Side-chain changes in a minibinder against bacterial RecX

Target, the regulatory protein RecX: MTLKKKWLRWQRQQKLNKQILKAPHKDVRRRAMDLLARREHGVTELSRKLKTKGFDPELVEEVIQGLVSDNLVSDQRFCESMIHSRFNRGHGPIKVRYELRSKGIADQIIDSVMDELAPDWQQVLVDLIKKKYAGSLSGTPAERAKKVRFLSSRGFPQDMIFFAMRDAGFDQD

Starting binder, 70 residues: DDSPMSDEEIFKALFARISEILKKEYGIEVSDELKKALLKSHRSLSPDDKLIMLEQMLAFINELHRDEAQ

Structure prediction before any mutation:
């Protein structure tokens, strides 16, 4: 029997589940699925968006708990997705951690996902320096300080910036 | 951005996401024949029924994974 035939038989057996989706949760769940269709969301971000749309907060939390139980919402997958996105934009780890915390992702999830993905932040920084500064080999102390401030604003720690500046061929002379 | 998605775009995007979750987390590959059949049969359903079908699809596939693990 094909999976399509098994699916159709299973769907007929689930007629009672359709009554659950006619409950007051239906509009909240539909809006949540529209948001999730666009990209991954964490629990906190999804909750905030649904509440901002004017849905009852207690109903929102019930719907989100169901979506988490169905594994359609995952803070871990959202964290992975956000790290990849910001890494590809040339953001550093300090800024990415700040943004994840602002989205309500727990530090233990951030740490676990960072360790698992092991992003090459040093290489991202080196590439950003080469692109932004075209391999400039000169600079006064004031010019170097401006470069450090810019790279720090992108979320790179200072020790990483100084190491990358030596590797990229920036000089002090 | 927050541009409205059509019901068909929502269904396709969520179906692709559910298929990826099943592959990465459960090791279940949704065959191309099943993908085509579900996408074709879904188009006649109301917007609400499309979303119900997506939820039922995830529950069904998770149930199949549990049965294979036995």
């Amino acid at each position: 029997m094909t999976l399509k035939k098994k699916w159709l038989r299973w769907q007929r057996q689930q007629k009672l589940n359709k009554q659950i989706l006619k409950a007051p949760h239906k509009d909240v769940r539909r809006r949540a699925m529209d948001l999730l269709a666009r990209r991954e969301h964490g629990v906190t971000e999804l909750s905030r968006k649904l509440k901002t749309k004017g849905f009852d907060p207690e109903l929102v939390e019930e719907v989100i708990q169901g979506l988490v139980s169905d594994n359609l919402v995952s803070d871990q997958r959202f964290c992975e997705s956000m790290i990849h996105s910001r890494f590809n934009r040339g953001h550093g780890p300090i800024k990415v951690r700040y943004e994840l915390r602002s989205k309500g992702i727990a530090d233990q999830i951030i740490d676990s996902v960072m360790d698992e993905l092991a992003p090459d932040w040093q290489q991202v920084l080196v590439d950003l320096i080469k692109k932004k500064y075209a391999g400039s080999l000169s600079g006064t102390p004031a010019e170097r300080a401006k470069k450090v401030r810019f790279l720090s604003s992108r979320g790179f720690p200072q020790d990483m910036i100084f190491f990358a500046m030596r590797d990229a061929g920036f000089d002090q002379d | 951005d927050d541009s409205p998605m059509s019901d068909e775009e929502i269904f396709k995007a969520l179906f692709a996401r559910i298929s990826e979750i099943l592959k990465k987390e459960y090791g279940i590959e949704v065959s191309d024949e099943l993908k085509k059949a579900l996408l074709k049969s879904h188009r006649s359903l109301s917007p609400d029924d499309k979303l119900i079908m997506l939820e039922q699809m995830l529950a069904f596939i998770n149930e199949l994974h549990r049965d294979e693990a036995q």

The site on RecX was mostly helical. It offered an aromatic patch at W7 and W10 and a nonpolar stretch at M33, L36 and A37, with basic residues such as K26, R29 and R77 around them. The binder had three helices. Its first lay against target M33 to A37 and reached R77, its second touched target L3 and K4, and its third ran from target K26 past R29 to the tryptophans.

All the structures and binding outcomes here came from computational prediction, and none was measured experimentally. Each variant was made from, and compared with, the best design up to that point, which I call the template.

1. R17V, in the binder's first helix, was predicted to be harmful. The arginine had hydrogen bonded to the backbone of target L36 and R39 and formed a salt bridge with target E40. With valine, the binder could not be placed reliably. A short, nonpolar side chain can make none of those bonds, so the mutation probably removed an anchor.

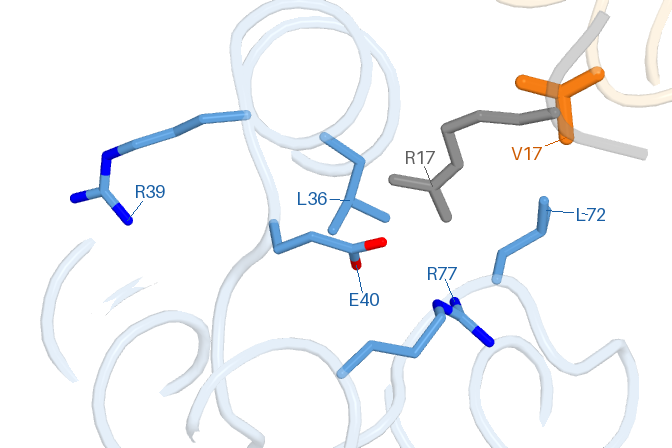
R17V beside target L36, R39 and E40, with the old side chain in gray, the new one in orange and target residues in blue. These views use one predicted model apiece and draw its polar contacts as dashes; the text follows the consensus of the predictions, so the two can differ.

2. S41L, in the second helix, was predicted to be very helpful, and this variant became the template. Neither serine nor leucine kept a consistent contact with RecX, so direct contacts did not explain the gain. The binder shifted, bringing its L22 and Y26 against target L3 and letting Y26 hydrogen bond to target K6, while contacts such as binder L14 with target L36 dropped away. Leucine favors helices more than serine does, and it may have improved the packing of the binder's own bundle.

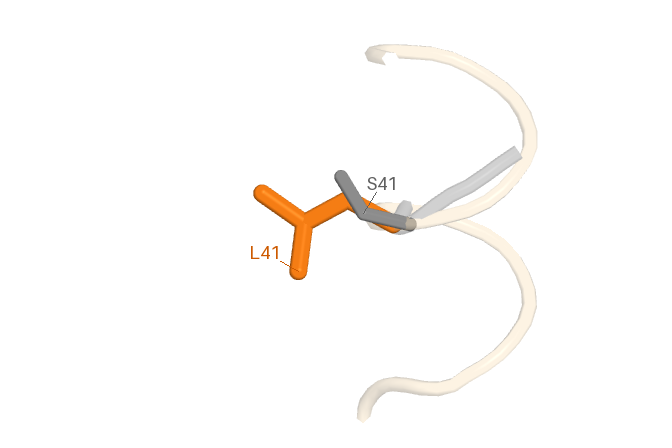
S41L, with the old binder overlaid on the new pose and no target residue near enough to draw.

3. D1L, at the binder's N terminus, came out as harmful in the prediction. Both residues hydrogen bonded to target R38 through their backbone, while far along the chain binder R66 and D67 lost contact with target R9. The local contacts gave no clear reason, though an acidic residue may suit this basic neighborhood better than an exposed leucine.

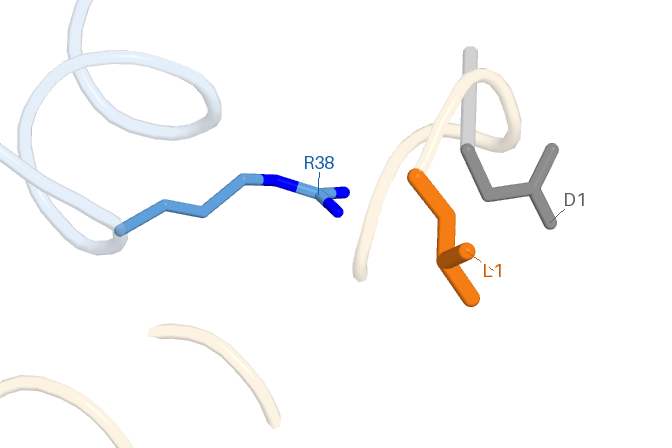
D1L shown with target R38.

4. L54Q, in the third helix, was predicted to be harmless but no improvement, so it was not kept. Leucine had only grazed target M33, whereas glutamine rested against it. Target R30 also exchanged its salt bridge with binder D7 for one with binder D48. The position apparently had room for a neutral polar side chain of similar size.

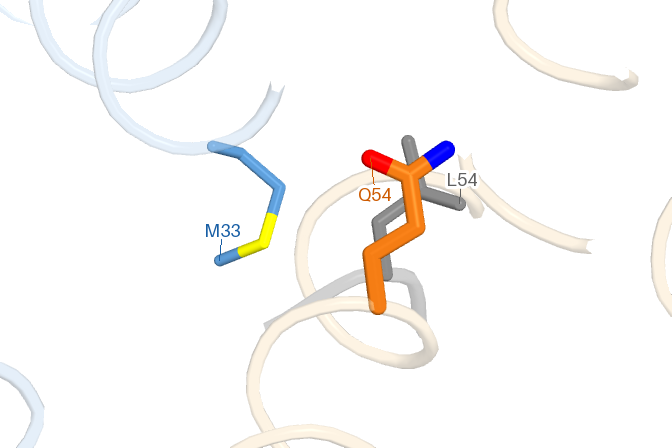
L54Q next to target M33.

5. For A69L, near the binder's C terminus, the predicted effect was neutral, and the template stayed. Alanine had just brushed target E80, and the larger leucine lay against E80 and H84. Elsewhere, hydrogen bonds to target K6 and a salt bridge to target R9 disappeared. The gains and losses may have cancelled, or these peripheral contacts may simply have mattered little.

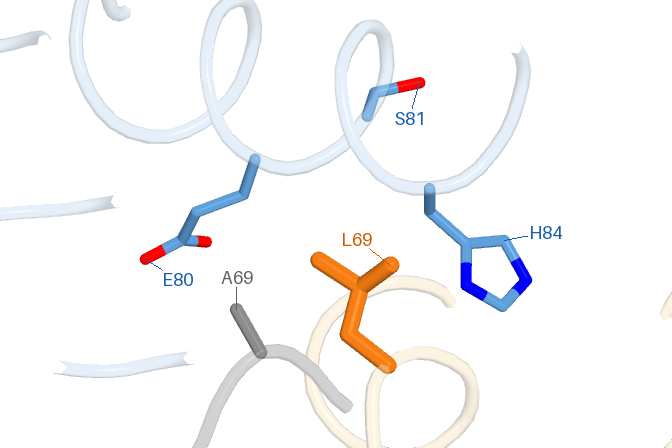
A69L with target E80, S81 and H84, the old binder overlaid on the new pose.

6. A69S was likewise predicted to be harmless and was not carried forward. Serine gave up alanine's faint contact with target E80 and found no lasting replacement. Since small, polar and bulky nonpolar residues all fared alike, position 69 probably contributed little to the interface.

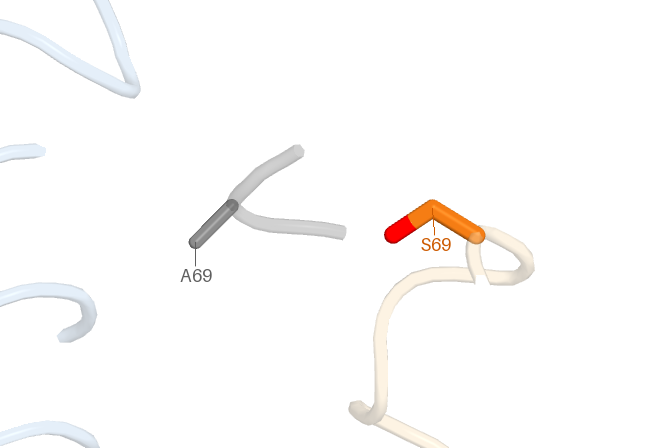
A69S, with the old binder overlaid on the new pose and no target residue within drawing range.

7. F60Y, in the third helix, was predicted to be very harmful. Phenylalanine had sat against target W7 and W10. Tyrosine kept both and added target K6, but the binder moved: its M53 and Q56 gained contacts around the tryptophans, while its L22 and Y26 left target L3. The only chemical difference was a hydroxyl, which is costly to bury without a partner and may have fitted this aromatic patch poorly.

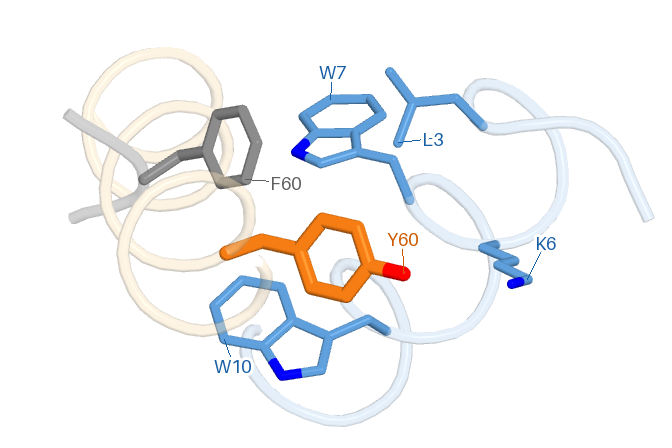
F60Y among target L3, K6, W7 and W10, the old binder overlaid on the new pose.

8. The prediction for N62D, further along the same helix, was strongly harmful too. Asparagine had hydrogen bonded to the backbone of target N71 and leaned on target R77, and the aspartate variant had no dependable binding position. The two side chains are nearly the same shape, but only the amide can donate a hydrogen bond. Losing that donor was a likely cause, and the nearby arginine evidently did not compensate.

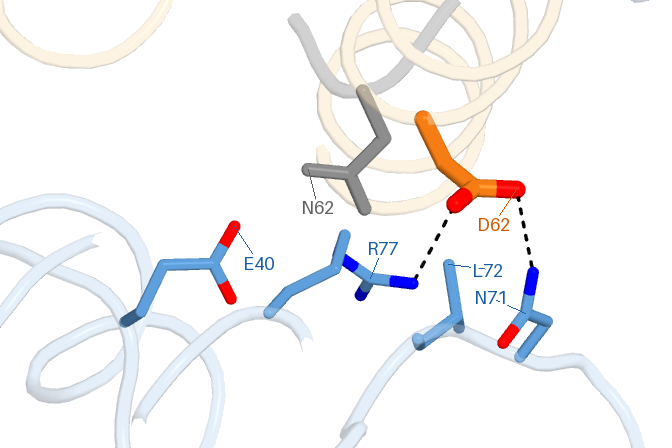
N62D with target E40, N71, L72 and R77.

9. I28F, in the loop after the first helix, was predicted to be harmful. Isoleucine had made marginal contact with target L3, and phenylalanine held none consistently. Binder E63 also lost a salt bridge to target R9, and binder R66 moved from near that arginine toward target R77, another positive charge. The larger ring may have disturbed the packing between binder helices, which would make the effect indirect.

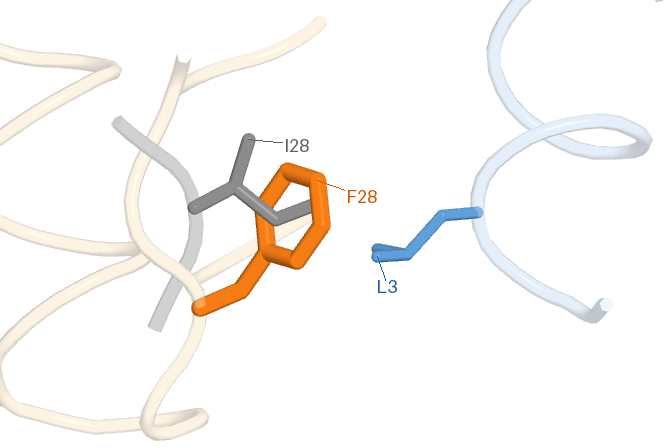
I28F shown with target L3.

10. R66Q, late in the third helix, had a very harmful predicted effect. Arginine had lain against target R9 despite their shared charge, while glutamine made no stable contact. The binder shifted, with its L22 and Y26 leaving target L3 and its L14 meeting target L36. Arginines can stack on each other, so the packing may have outweighed the repulsion. A close pair of like charges was not, by itself, a sign that a residue should go.

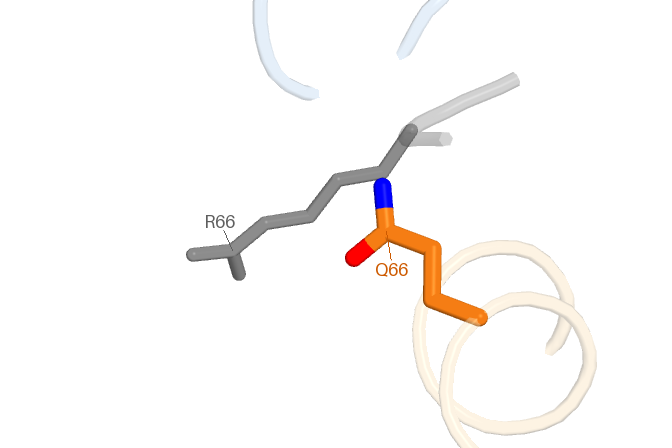
R66Q, with the old binder overlaid on the new pose and no target residue close enough to show.

11. A59I, in the middle of the third helix, was predicted to be harmful. Alanine had lightly touched target W10, Q14 and L72. Isoleucine pressed against L72 alone, and binder L22 and Y26 lost their hold on the target's N-terminal helix. A branched side chain was plausibly too bulky for a spot where the binder helix passed close to the target.

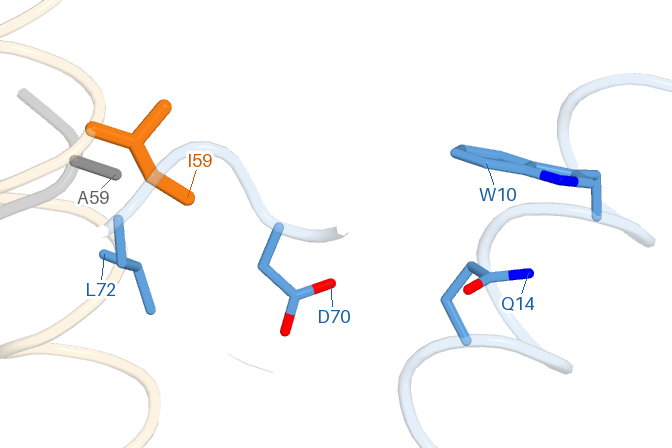
A59I among target W10, Q14, D70 and L72.

12. E55L, a helical turn earlier, was predicted to be severely harmful. Glutamate had formed a salt bridge with target R29 and lain along target M33 and L72, although it was also close to the acidic target D70. No reliable arrangement of the complex emerged with leucine. It could in principle have supplied nonpolar packing, which pointed to the missing charge as the problem.

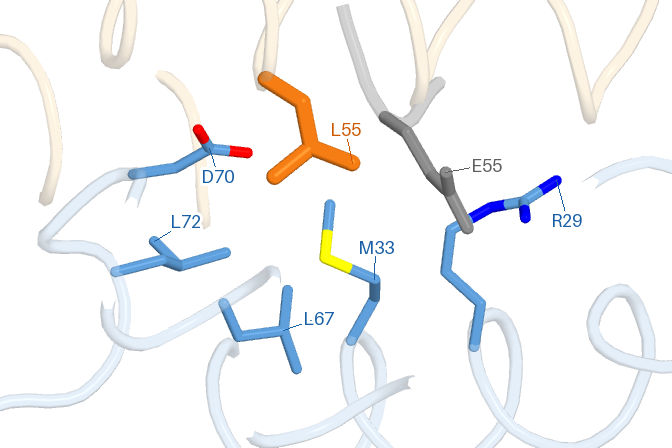
E55L with target R29, M33, L67, D70 and L72.

13. Reversing that charge with E55R was also very harmful in the prediction. Where glutamate had paired with target R29, arginine left the binder without a trustworthy placement. A positive residue might have been attracted to target D70, but it would also have faced R29, and its extra length may have added crowding.

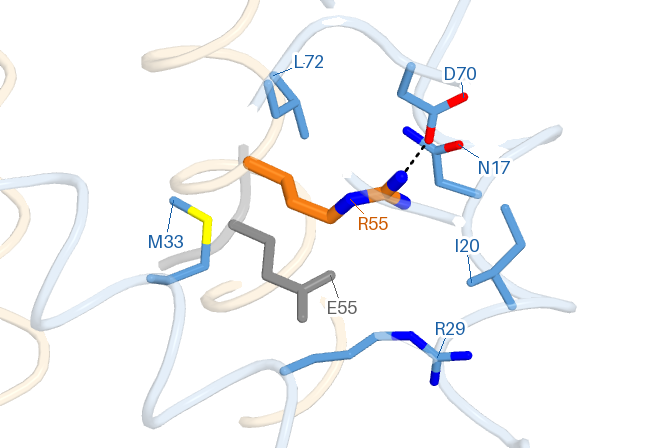
E55R surrounded by target N17, I20, R29, M33, D70 and L72.

14. At the neighboring position, L54R was predicted to be very harmful. Leucine's slight contact with target M33 gave way to a positive charge close to target R30. Binder D2 picked up contacts with target L35 and K49, but these did not rescue the variant. Because neutral glutamine had been tolerated here, repulsion from R30 was the likeliest explanation.

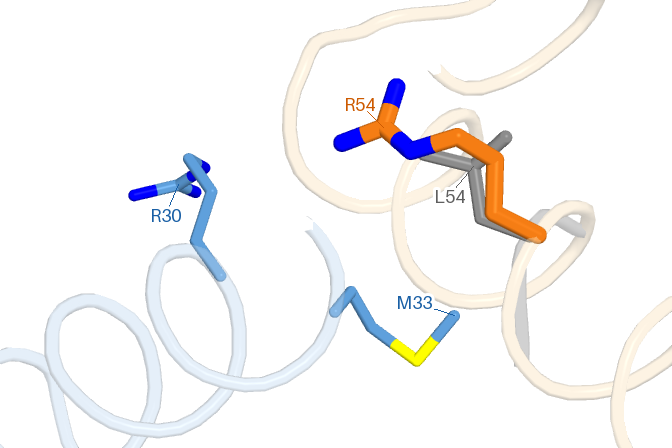
L54R beside target R30 and M33.

15. E55K was predicted to be highly harmful. Lysine removed the carboxylate that had bridged to target R29, and again the binder's position was uncertain. With leucine, arginine and lysine all faring badly, the common factor appeared to be the loss of a negative charge opposite R29.

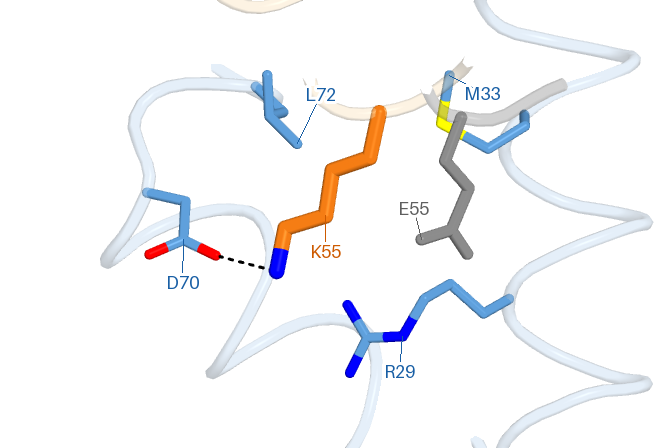
E55K with target R29, M33, D70 and L72.

16. D2G, in the binder's N-terminal loop, gave a harmful predicted result. Aspartate had only skimmed target K53, and glycine only skimmed target R38. Binder D1 gained contacts with target L35 and K49, while binder D67 lost its salt bridge to target R9. These changes did not clearly account for the outcome, though greater flexibility or less negative charge could have contributed.

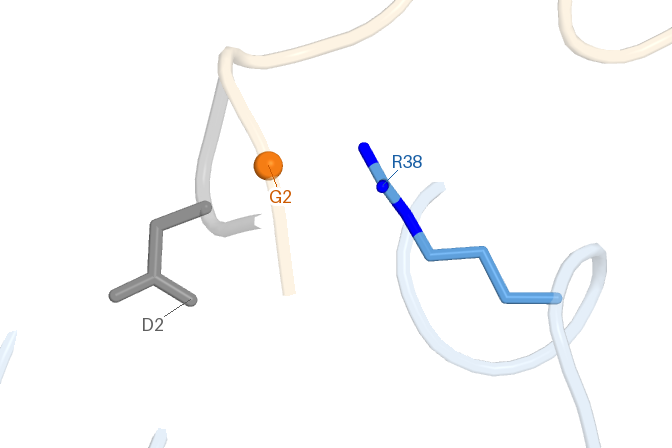
D2G near target R38, the old binder overlaid on the new pose.

17. E55D was predicted to be helpful, and it joined S41L in the template. Aspartate kept the salt bridge to target R29 and remained near target D70, but it nestled against target I20 and R29 in place of M33 and L72. The binder shifted so that its M5, L14 and R17 gained packing against target A37, L36 and E40, respectively, while its I10 left target D34 and its L22 and Y26 left target L3. Keeping the charge on a shorter side chain may have let the helices settle more favorably.

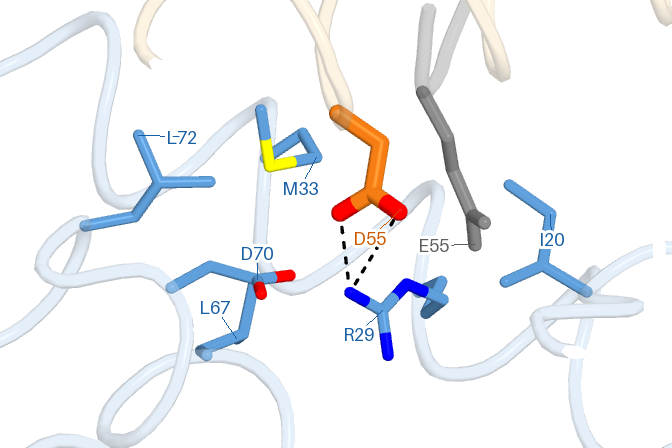
E55D among target I20, R29, M33, L67, D70 and L72.

The best design overall carried S41L and E55D. It ranked far above the start, and its interface was predicted with confidence.

Final binder: DDSPMSDEEIFKALFARISEILKKEYGIEVSDELKKALLKLHRSLSPDDKLIMLDQMLAFINELHRDEAQ

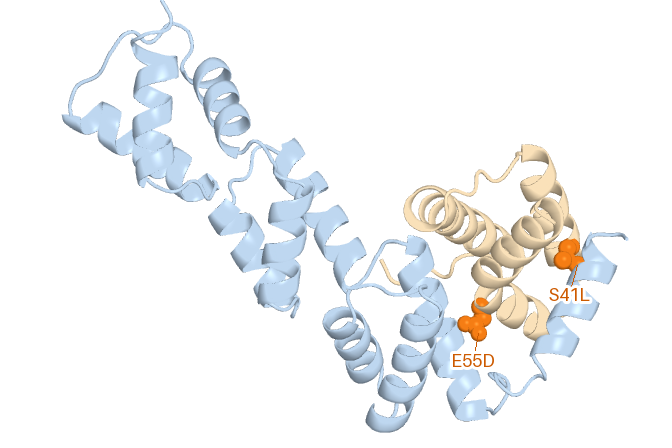
The whole final complex, with RecX in pale blue, the binder in pale orange and the side chains from S41L and E55D as orange spheres.

Against this site, the predictions favored an acidic residue at binder position 55 facing target R29, with aspartate ahead of glutamate. They also favored keeping R17, which reached the target backbone at L36, and N62, although its hydrogen bond to target N71 was not among the final contacts. At the target's tryptophans, they preferred phenylalanine to tyrosine at binder position 60 and alanine to isoleucine at 59. Leucine was much preferred to serine at 41, and in the final complex it did touch the target, at L3, K4 and W7. Binder M5, A13 and L14 covered the nonpolar stretch around target A37, though no variant tested them.

The changes to avoid, by these predictions, were a positive charge at binder position 54 or 55, a nonpolar replacement at 17 or 55, extra bulk at 28 or 59, and loss of the aspartates at 1 and 2. Positive charge was not disfavored everywhere, since arginine did far better than glutamine at 66. Position 69 tolerated both substitutions tried, and 54 accepted glutamine. Contacts away from a mutation were a weak guide: binder L22 and Y26 lost their packing on target L3 in harmful, harmless and helpful variants alike.